Client: The target is the ribonuclease VapC from Campylobacterota, with this sequence: MILLDTNILIQILKGDKITTDKVESLPESIAISSISAMELYYGAFNKKEVRKIEKFISLFEIIHLSREISTKSIKLIQTYAKSHNLDIPDSLIASTAIVNRCKLLTYNVRDFKYIDGIELS

The starting design is a 68-residue minibinder: QESPFEQMEKELEALAEEGDVARAQKLAIRYFALAIKADLDDDEAIDFLLRIYRAIRDDGDDDDDDDQ

The two are predicted to dock like this:
Amino acid sequence: MILLDTNILIQILKGDKITTDKVESLPESIAISSISAMELYYGAFNKKEVRKIEKFISLFEIIHLSREISTKSIKLIQTYAKSHNLDIPDSLIASTAIVNRCKLLTYNVRDFKYIDGIELS
Amino acid sequence: QESPFEQMEKELEALAEEGDVARAQKLAIRYFALAIKADLDDDEAIDFLLRIYRAIRDDGDDDDDDDQ
């Protein structure tokens, strides 16, 4: 199972062929974190976009937050927020991938590669 | 003449017959992105795609096949 970062999802929503081809080439099933779903909805400008995002999200398995993911995210922020500018959304996305043993697909490898236990696709 | 919906339906149905839900998911993602790229503001294309994909994804124990 591969977890998609929010920026991958945004590029698919823009119709980006390079991103869509990359995702189609993956042998694993595709999931997203609930954080990415919330970020997509939060970024919508109107209810028409909210409806489009709802339809898009329905294509994916959503990995929900858990106590274990929350606990991991607290530790990641403690360790990396001041050294690498790890922010809260990225810590929760990374923790979702680590706890669920998913590879993370992202265009922002620098934002994640330093995190102990992360596996990038 | 074959429409984009007819080709999409054929490809997804072929994957459904093979039981390949993971590939059906990725193909549905591709067709969603193609609809966005073509600037289709018609929810009919996207709704049709979602109906087919959801039928494939949800196919399991409750498959009530009356035509056998």
């Amino acid at each position: 199972m591969i977890l998609l970062d929010t920026n991958i999802l945004i590029q698919i929503l823009k119709g980006d062929k390079i991103t869509t081809d990359k995702v189609e080439s993956l042998p694993e099933s595709i999931a997203i974190s609930s954080i990415s779903a919330m970020e997509l909805y939060y970024g919508a400008f109107n209810k028409k976009e909210v409806r489009k995002i709802e339809k898009f999200i329905s294509l994916f398995e959503i990995i929900h937050l858990s106590r274990e993911i929350s606990t991991k995210s607290i530790k990641l922020i403690q360790t990396y927020a001041k050294s690498h500018n790890l922010d809260i959304p990225d810590s929760l996305i990374a923790s979702t991938a680590i706890v669920n043993r998913c590879k993370l697909l992202t265009y922002n490898v620098r934002d994640f590669k330093y995190i102990d236990g992360i596996e990038l696709s | 003449q074959e429409s984009p919906f007819e080709q999409m339906e054929k490809e997804l149905e072929a994957l459904a017959e093979e039981g390949d839900v993971a590939r059906a998911q990725k193909l549905a993602i591709r067709y969603f992105a193609l609809a966005i790229k073509a600037d289709l503001d018609d929810d009919e294309a996207i709704d049709f795609l979602l109906r087919i994909y959801r039928a494939i994804r949800d196919d399991g124990d409750d498959d009530d096949d009356d035509d056998q």

Consultant: All the structures and outcomes we discuss are computed predictions, not laboratory measurements.

Client: The first step is L27V. What does it do?

Consultant: It is predicted to strengthen binding and is carried forward. Binder position 27, in helix 2, only grazes target Glu24 as either leucine or valine. Elsewhere, binder Arg30 loses its contact with target Thr20, and binder Glu11 comes near the like-charged target Glu24. These contacts don't explain the gain.

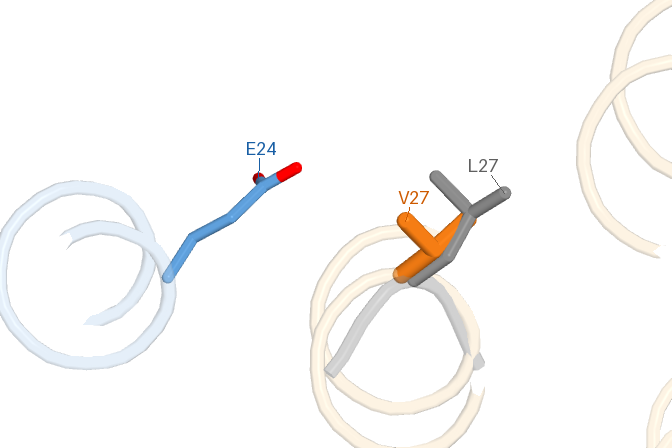
L27V is shown beside target Glu24, with the old side chain gray, the new one orange and the target blue. Here and below, any dashes link polar atoms that lie close in one sampled model; the text goes by what most predictions agree on, which may be fewer bonds.

Client: What about K26L, A33M and Y53P together?

Consultant: They are predicted to be very damaging, and the binder can no longer be placed reliably. Binder Lys26 normally hydrogen-bonds to the backbone of target Leu26, Pro27 and Glu28, which a leucine side chain cannot do. Methionine may crowd target Thr20, and proline may distort helix 3 where binder Tyr53 meets target Leu59. Any of these could be responsible.

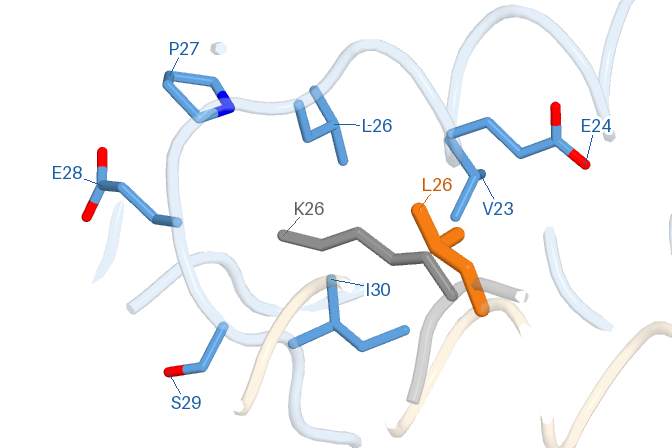
K26L is shown with target Glu24, Leu26, Pro27, Glu28 and Ile30.

Client: And A33E by itself?

Consultant: That is expected to hurt. Binder Ala33, in helix 2, rests against target Thr20, while glutamate also reaches target Ile12 and Gly15. In this setting, the added contact may not repay the cost of partly burying a charge.

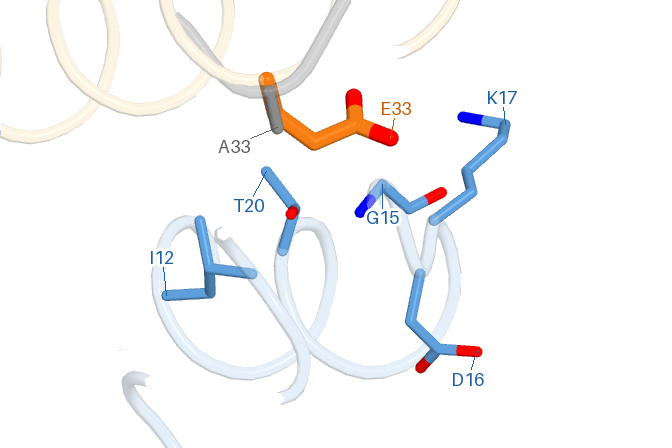
A33E is shown with target Ile12, Gly15 and Thr20.

Client: How do A16S and D64E fare?

Consultant: They are predicted to be tolerated, without a gain, so they are not kept. These positions, in binder helices 1 and 3, have no lasting contact with the target before or after.

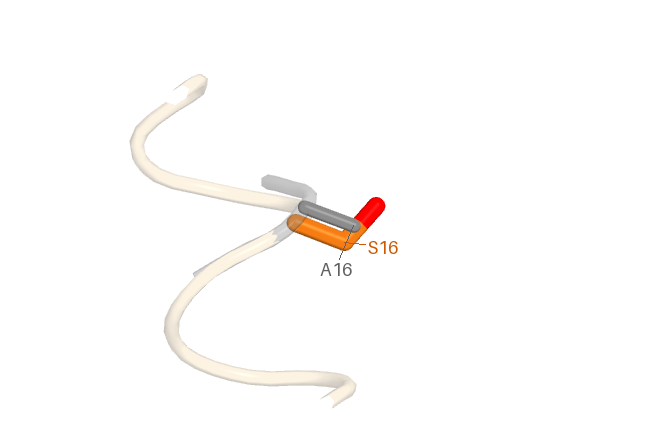
A16S is shown with no target residue close enough to draw.

Client: What happens with Q25R and R30L?

Consultant: The pair is predicted to weaken binding sharply, leaving no dependable bound structure. In helix 2, binder Gln25 hydrogen-bonds to the backbone of target Ile30 and Leu59, and binder Arg30 forms a salt bridge with target Glu24. Arginine may be too long for the first role, and leucine lacks the charge for the second, but their effects can't be separated.

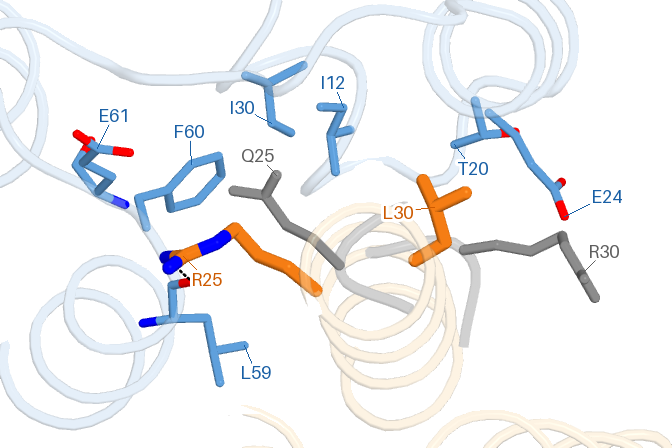
Q25R and R30L are shown with target Glu24, Ile30 and Leu59.

Client: What about Q7R, I56L and D65A?

Consultant: They are expected to reduce affinity. The positions lie in binder helix 1, helix 3 and a loop, and none touches the target consistently with either side chain, so the contacts offer no explanation.

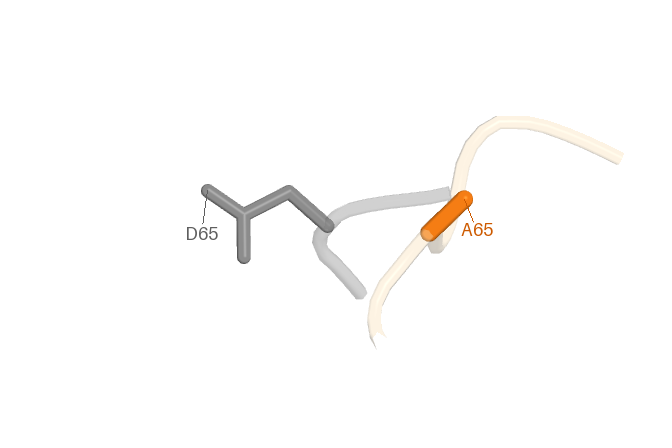
D65A is shown with no target residue within drawing range.

Client: Suppose the substitutions are I29N, I36W and K37S.

Consultant: They are predicted to impair binding severely, and the binder's placement becomes uncertain. All lie in helix 2. Binder Ile29 ordinarily sits against target Ile12, Leu59 and Phe60, a hydrophobic patch that probably suits asparagine poorly. Tryptophan may also be too bulky beside target Lys14 and Lys52, and serine too short to reach target Gly15. The best design so far still carries only L27V.

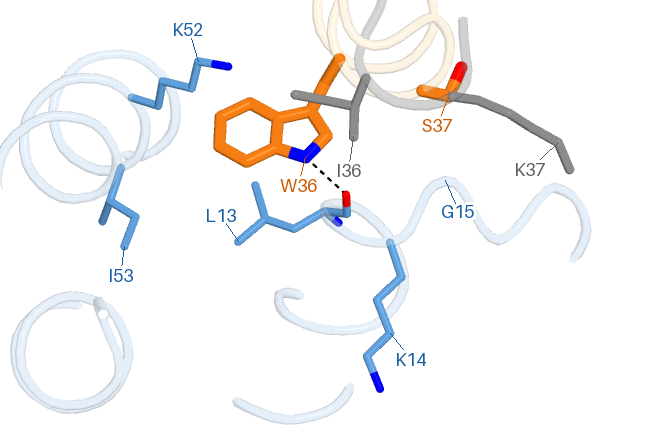
I36W and K37S are shown with target Leu13, Lys14, Gly15 and Lys52.

Client: What does A33E do alongside K37R and D43E?

Consultant: This combination is predicted to be advantageous, and all three join L27V. Binder Glu33 extends from target Thr20 to Ile12, Gly15 and Asp16. Binder Arg37 keeps the contact with target Gly15 and adds Lys17. In helix 3, binder Glu43 pairs with target Arg51, where aspartate pairs with target Lys55. Since A33E alone is unfavorable, its partners appear to matter. Perhaps Arg37, a helical turn away, helps accommodate the glutamate, though this step doesn't isolate that.

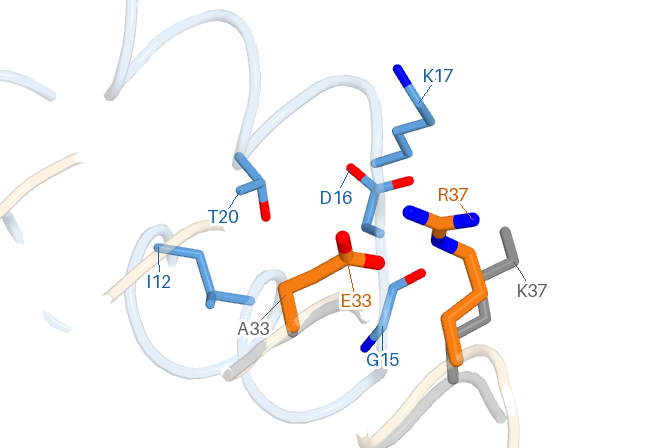
A33E and K37R are shown with target Ile12, Gly15, Asp16, Lys17 and Thr20.

Client: How about I29V, F32Y and I36T?

Consultant: They are expected to hurt badly. Binder Val29 meets the same hydrophobic patch with a smaller side chain. Binder Tyr32 stays on target Lys55, Phe56 and Leu59, adding target Leu13 and a hydrogen bond to the backbone of target Lys52. Binder position 36 trades target Leu13 for Lys52, while binder Glu33 and Arg37 lose some contacts. This face of helix 2 seems sensitive to even modest changes in shape and polarity.

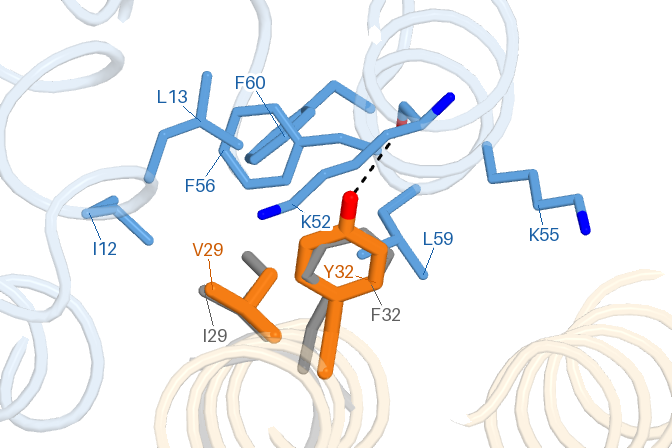
F32Y and I29V are shown with target Ile12, Leu13, Lys52, Phe56, Leu59 and Phe60.

Client: And I36V with E43S and I46L?

Consultant: The prediction is weaker binding. Binder Val36 shifts from target Leu13 to Lys52. In helix 3, binder Ser43 gives up the salt bridge to target Arg51 and only brushes target Lys55, and binder Leu46 loses the contact that isoleucine makes with that lysine. New contacts from binder Phe32 and Asp41 apparently don't compensate.

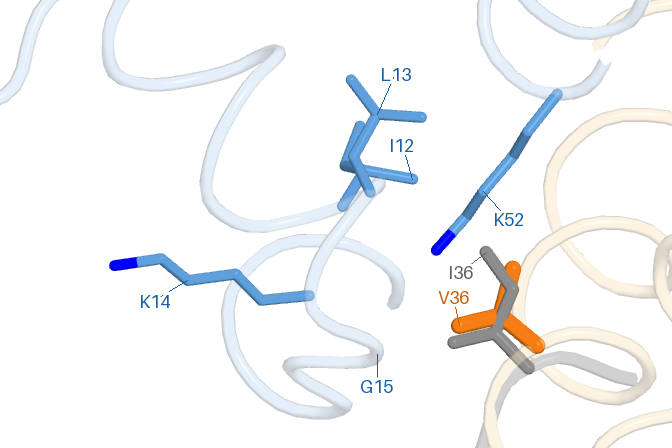
I36V is shown with target Leu13, Lys14 and Lys52.

Client: What comes of E43N, I46F and R54E?

Consultant: These helix 3 substitutions are predicted to impair binding. Binder Asn43 and Phe46 lose touch with target Arg51 and Lys55, respectively, while binder Glu54 hydrogen-bonds to target Ser58 as arginine does. The losses at 43 and 46 echo the previous step, which suggests that at least one of them matters.

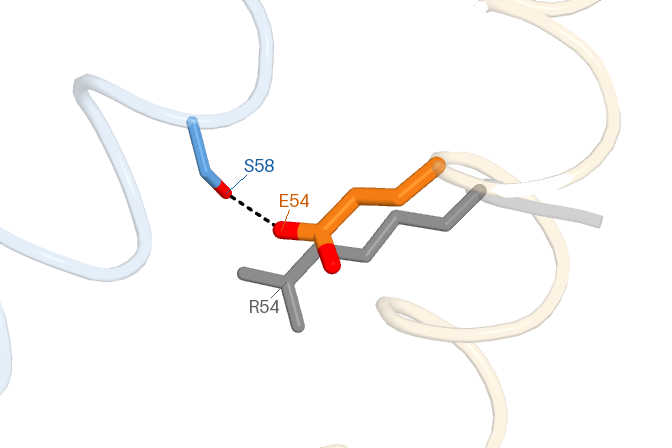
R54E is shown beside target Ser58.

Client: What does E33N do alone?

Consultant: It is expected to reduce affinity greatly. Binder Asn33 gains hydrogen bonds to target Thr20 and the backbone of target Ile12, but no longer reaches target Asp16. Binder Phe32 also loses contact with target Lys52. Glutamate's length or charge seems important in this version of the binder, and extra hydrogen bonds don't replace it.

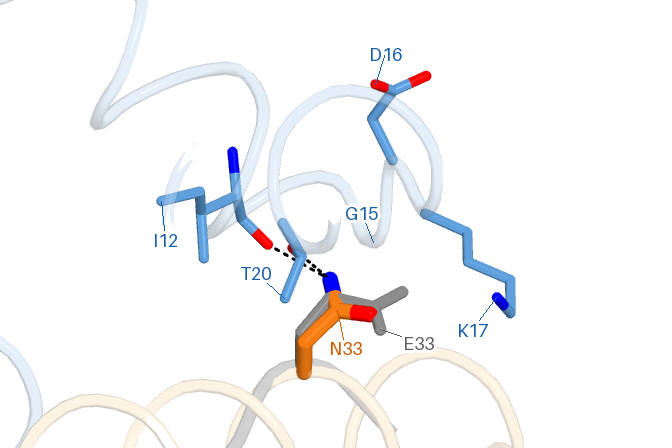
E33N is shown with target Ile12, Gly15, Asp16 and Thr20.

Client: And Y53F?

Consultant: That is predicted to be damaging. Either ring at this helix 3 position lies against target Leu59, so the contacts don't reveal why. The only chemical difference is tyrosine's hydroxyl, which may suit a partly exposed site.

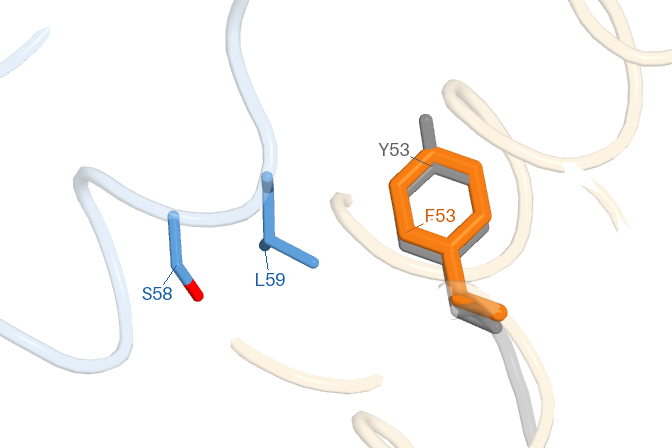
Y53F is shown with target Ser58 and Leu59.

Client: What if E33N comes with D41A?

Consultant: Binding is predicted to weaken greatly. Binder Asn33 makes the same contacts as it does alone, and alanine removes the salt bridge between Asp41, in a binder loop, and target Lys52. E33N is already very costly, so this says little about D41A.

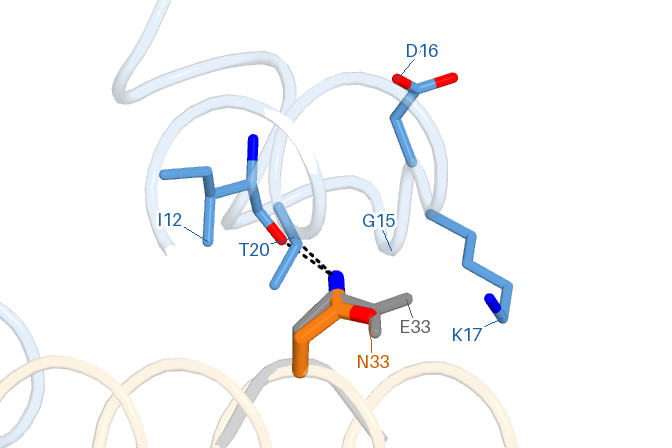
E33N is shown among target Ile12, Gly15, Asp16, Lys17 and Thr20.

Client: How do A22T and R54L fare?

Consultant: They are expected to enhance affinity, and both enter the best design so far. Binder Thr22, in helix 2, rests on target Ser29 as alanine does. Binder Leu54 gives up arginine's hydrogen bond to target Ser58 and only skims that residue. Threonine might fill its space better, or leucine might stabilize helix 3, but the contacts don't settle it, and neither can be credited alone.

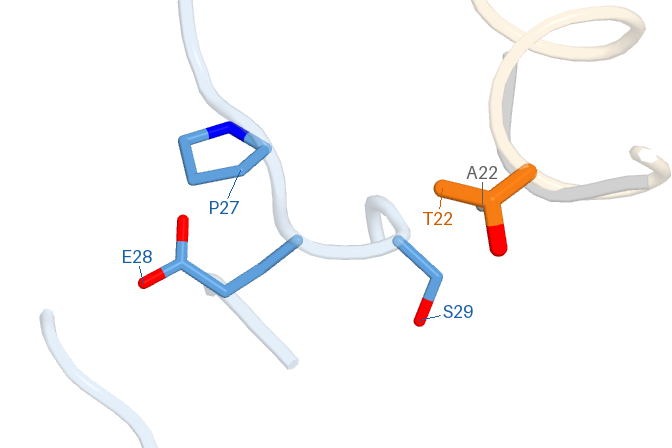
A22T is shown with target Pro27, Glu28 and Ser29.

Client: What about K26I, F32S and D41N?

Consultant: They are predicted to be highly damaging, with no credible docked arrangement. The substitutions remove binder Lys26's hydrogen-bonding group, the ring that binder Phe32 lays against target Lys52, Lys55, Phe56 and Leu59, and the charge that binder Asp41 offers target Lys52. Each loss could contribute.

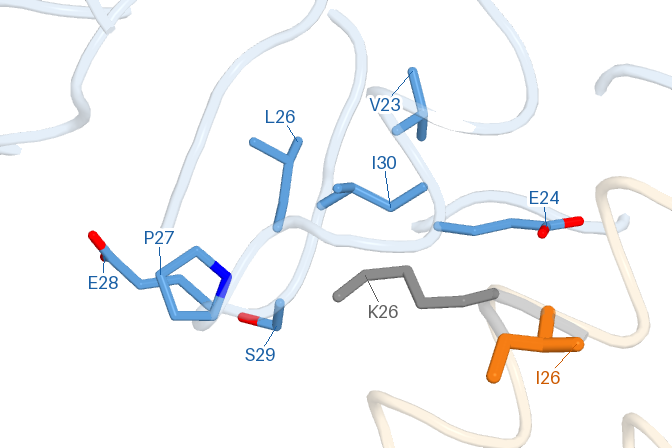
K26I is shown with target Glu24, Leu26, Glu28 and Ile30.

Client: And D41V, A45G and D63A?

Consultant: They are expected to hurt considerably. Binder Val41 touches target Lys52 and hydrogen-bonds through its backbone to target Lys55, but the salt bridge is gone. Binder Ile29 and Glu33 lose contacts too. Binder positions 45 and 63 stay clear of the target, although glycine could loosen helix 3.

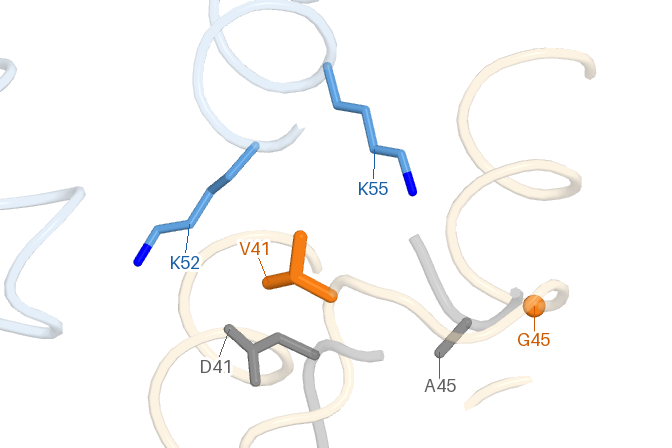
D41V and A45G are shown with target Lys52 and Lys55.

Client: What happens when D41V is paired with A16S?

Consultant: That is predicted to impair binding severely. Binder Val41 hardly reaches target Lys52, and binder Glu33 loses target Asp16. Binder Ser16 has no lasting target contact and is tolerated in an earlier step, so losing Asp41 and its salt bridge is the likelier cause.

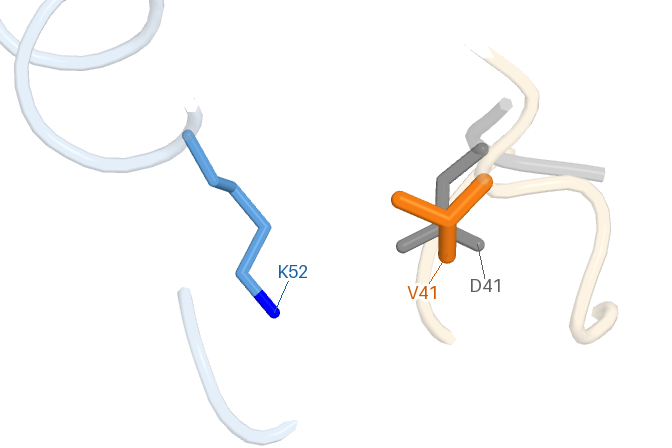
D41V is shown beside target Lys52.

Client: Which design comes out best overall?

Consultant: The one carrying A22T, L27V, A33E, K37R, D43E and R54L. It is predicted to bind far better than the starting design, and its interface is modelled with confidence. Its sequence is: QESPFEQMEKELEALAEEGDVTRAQKVAIRYFELAIRADLDDEEAIDFLLRIYLAIRDDGDDDDDDDQ

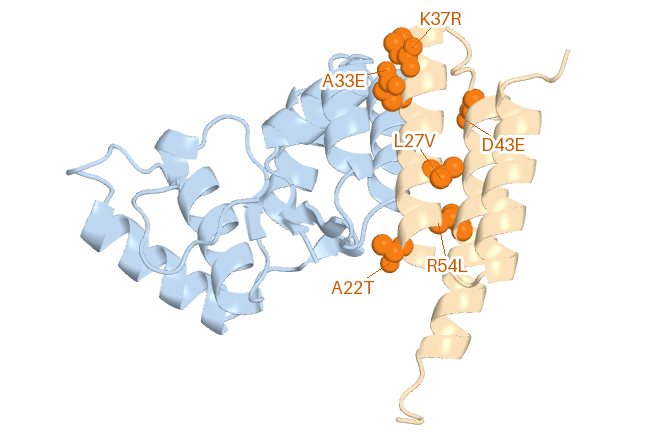
The whole final complex is shown with the target pale blue, the binder pale orange and the side chains that differ from the start as orange spheres.

Client: So what does this target want from a binder?

Consultant: The predictions favor a hydrophobic center. On binder helix 2, Ile29 meets target Ile12, Leu59 and Phe60, Phe32 covers target Phe56 and its neighbors, and Ile36 meets target Leu13. From binder helix 3, Ile46, Leu50 and Tyr53 together cover target Lys55 and Leu59, with tyrosine preferred to phenylalanine.

Around that center, they favor side chains that donate hydrogen bonds to the target backbone, as binder Gln25, Lys26 and Arg57 do, and complementary charges. Binder Arg30 pairs with target Glu24, and binder Asp41 with target Lys52. Binder Glu43 and Asp47 both pair with target Lys55 in the final model. Binder Glu33 is favored in the company of Arg37 and Glu43, but not when introduced alone. Binder Val27 and the Thr22 and Leu54 pair are also preferred, for unclear reasons.

The predictions argue against asparagine at binder position 33, removing the acids at 41 and 43, putting smaller or more polar residues in the hydrophobic center, and making 26 or 30 hydrophobic. Much of that evidence comes from combined substitutions, so it supports the overall pattern more firmly than any single position.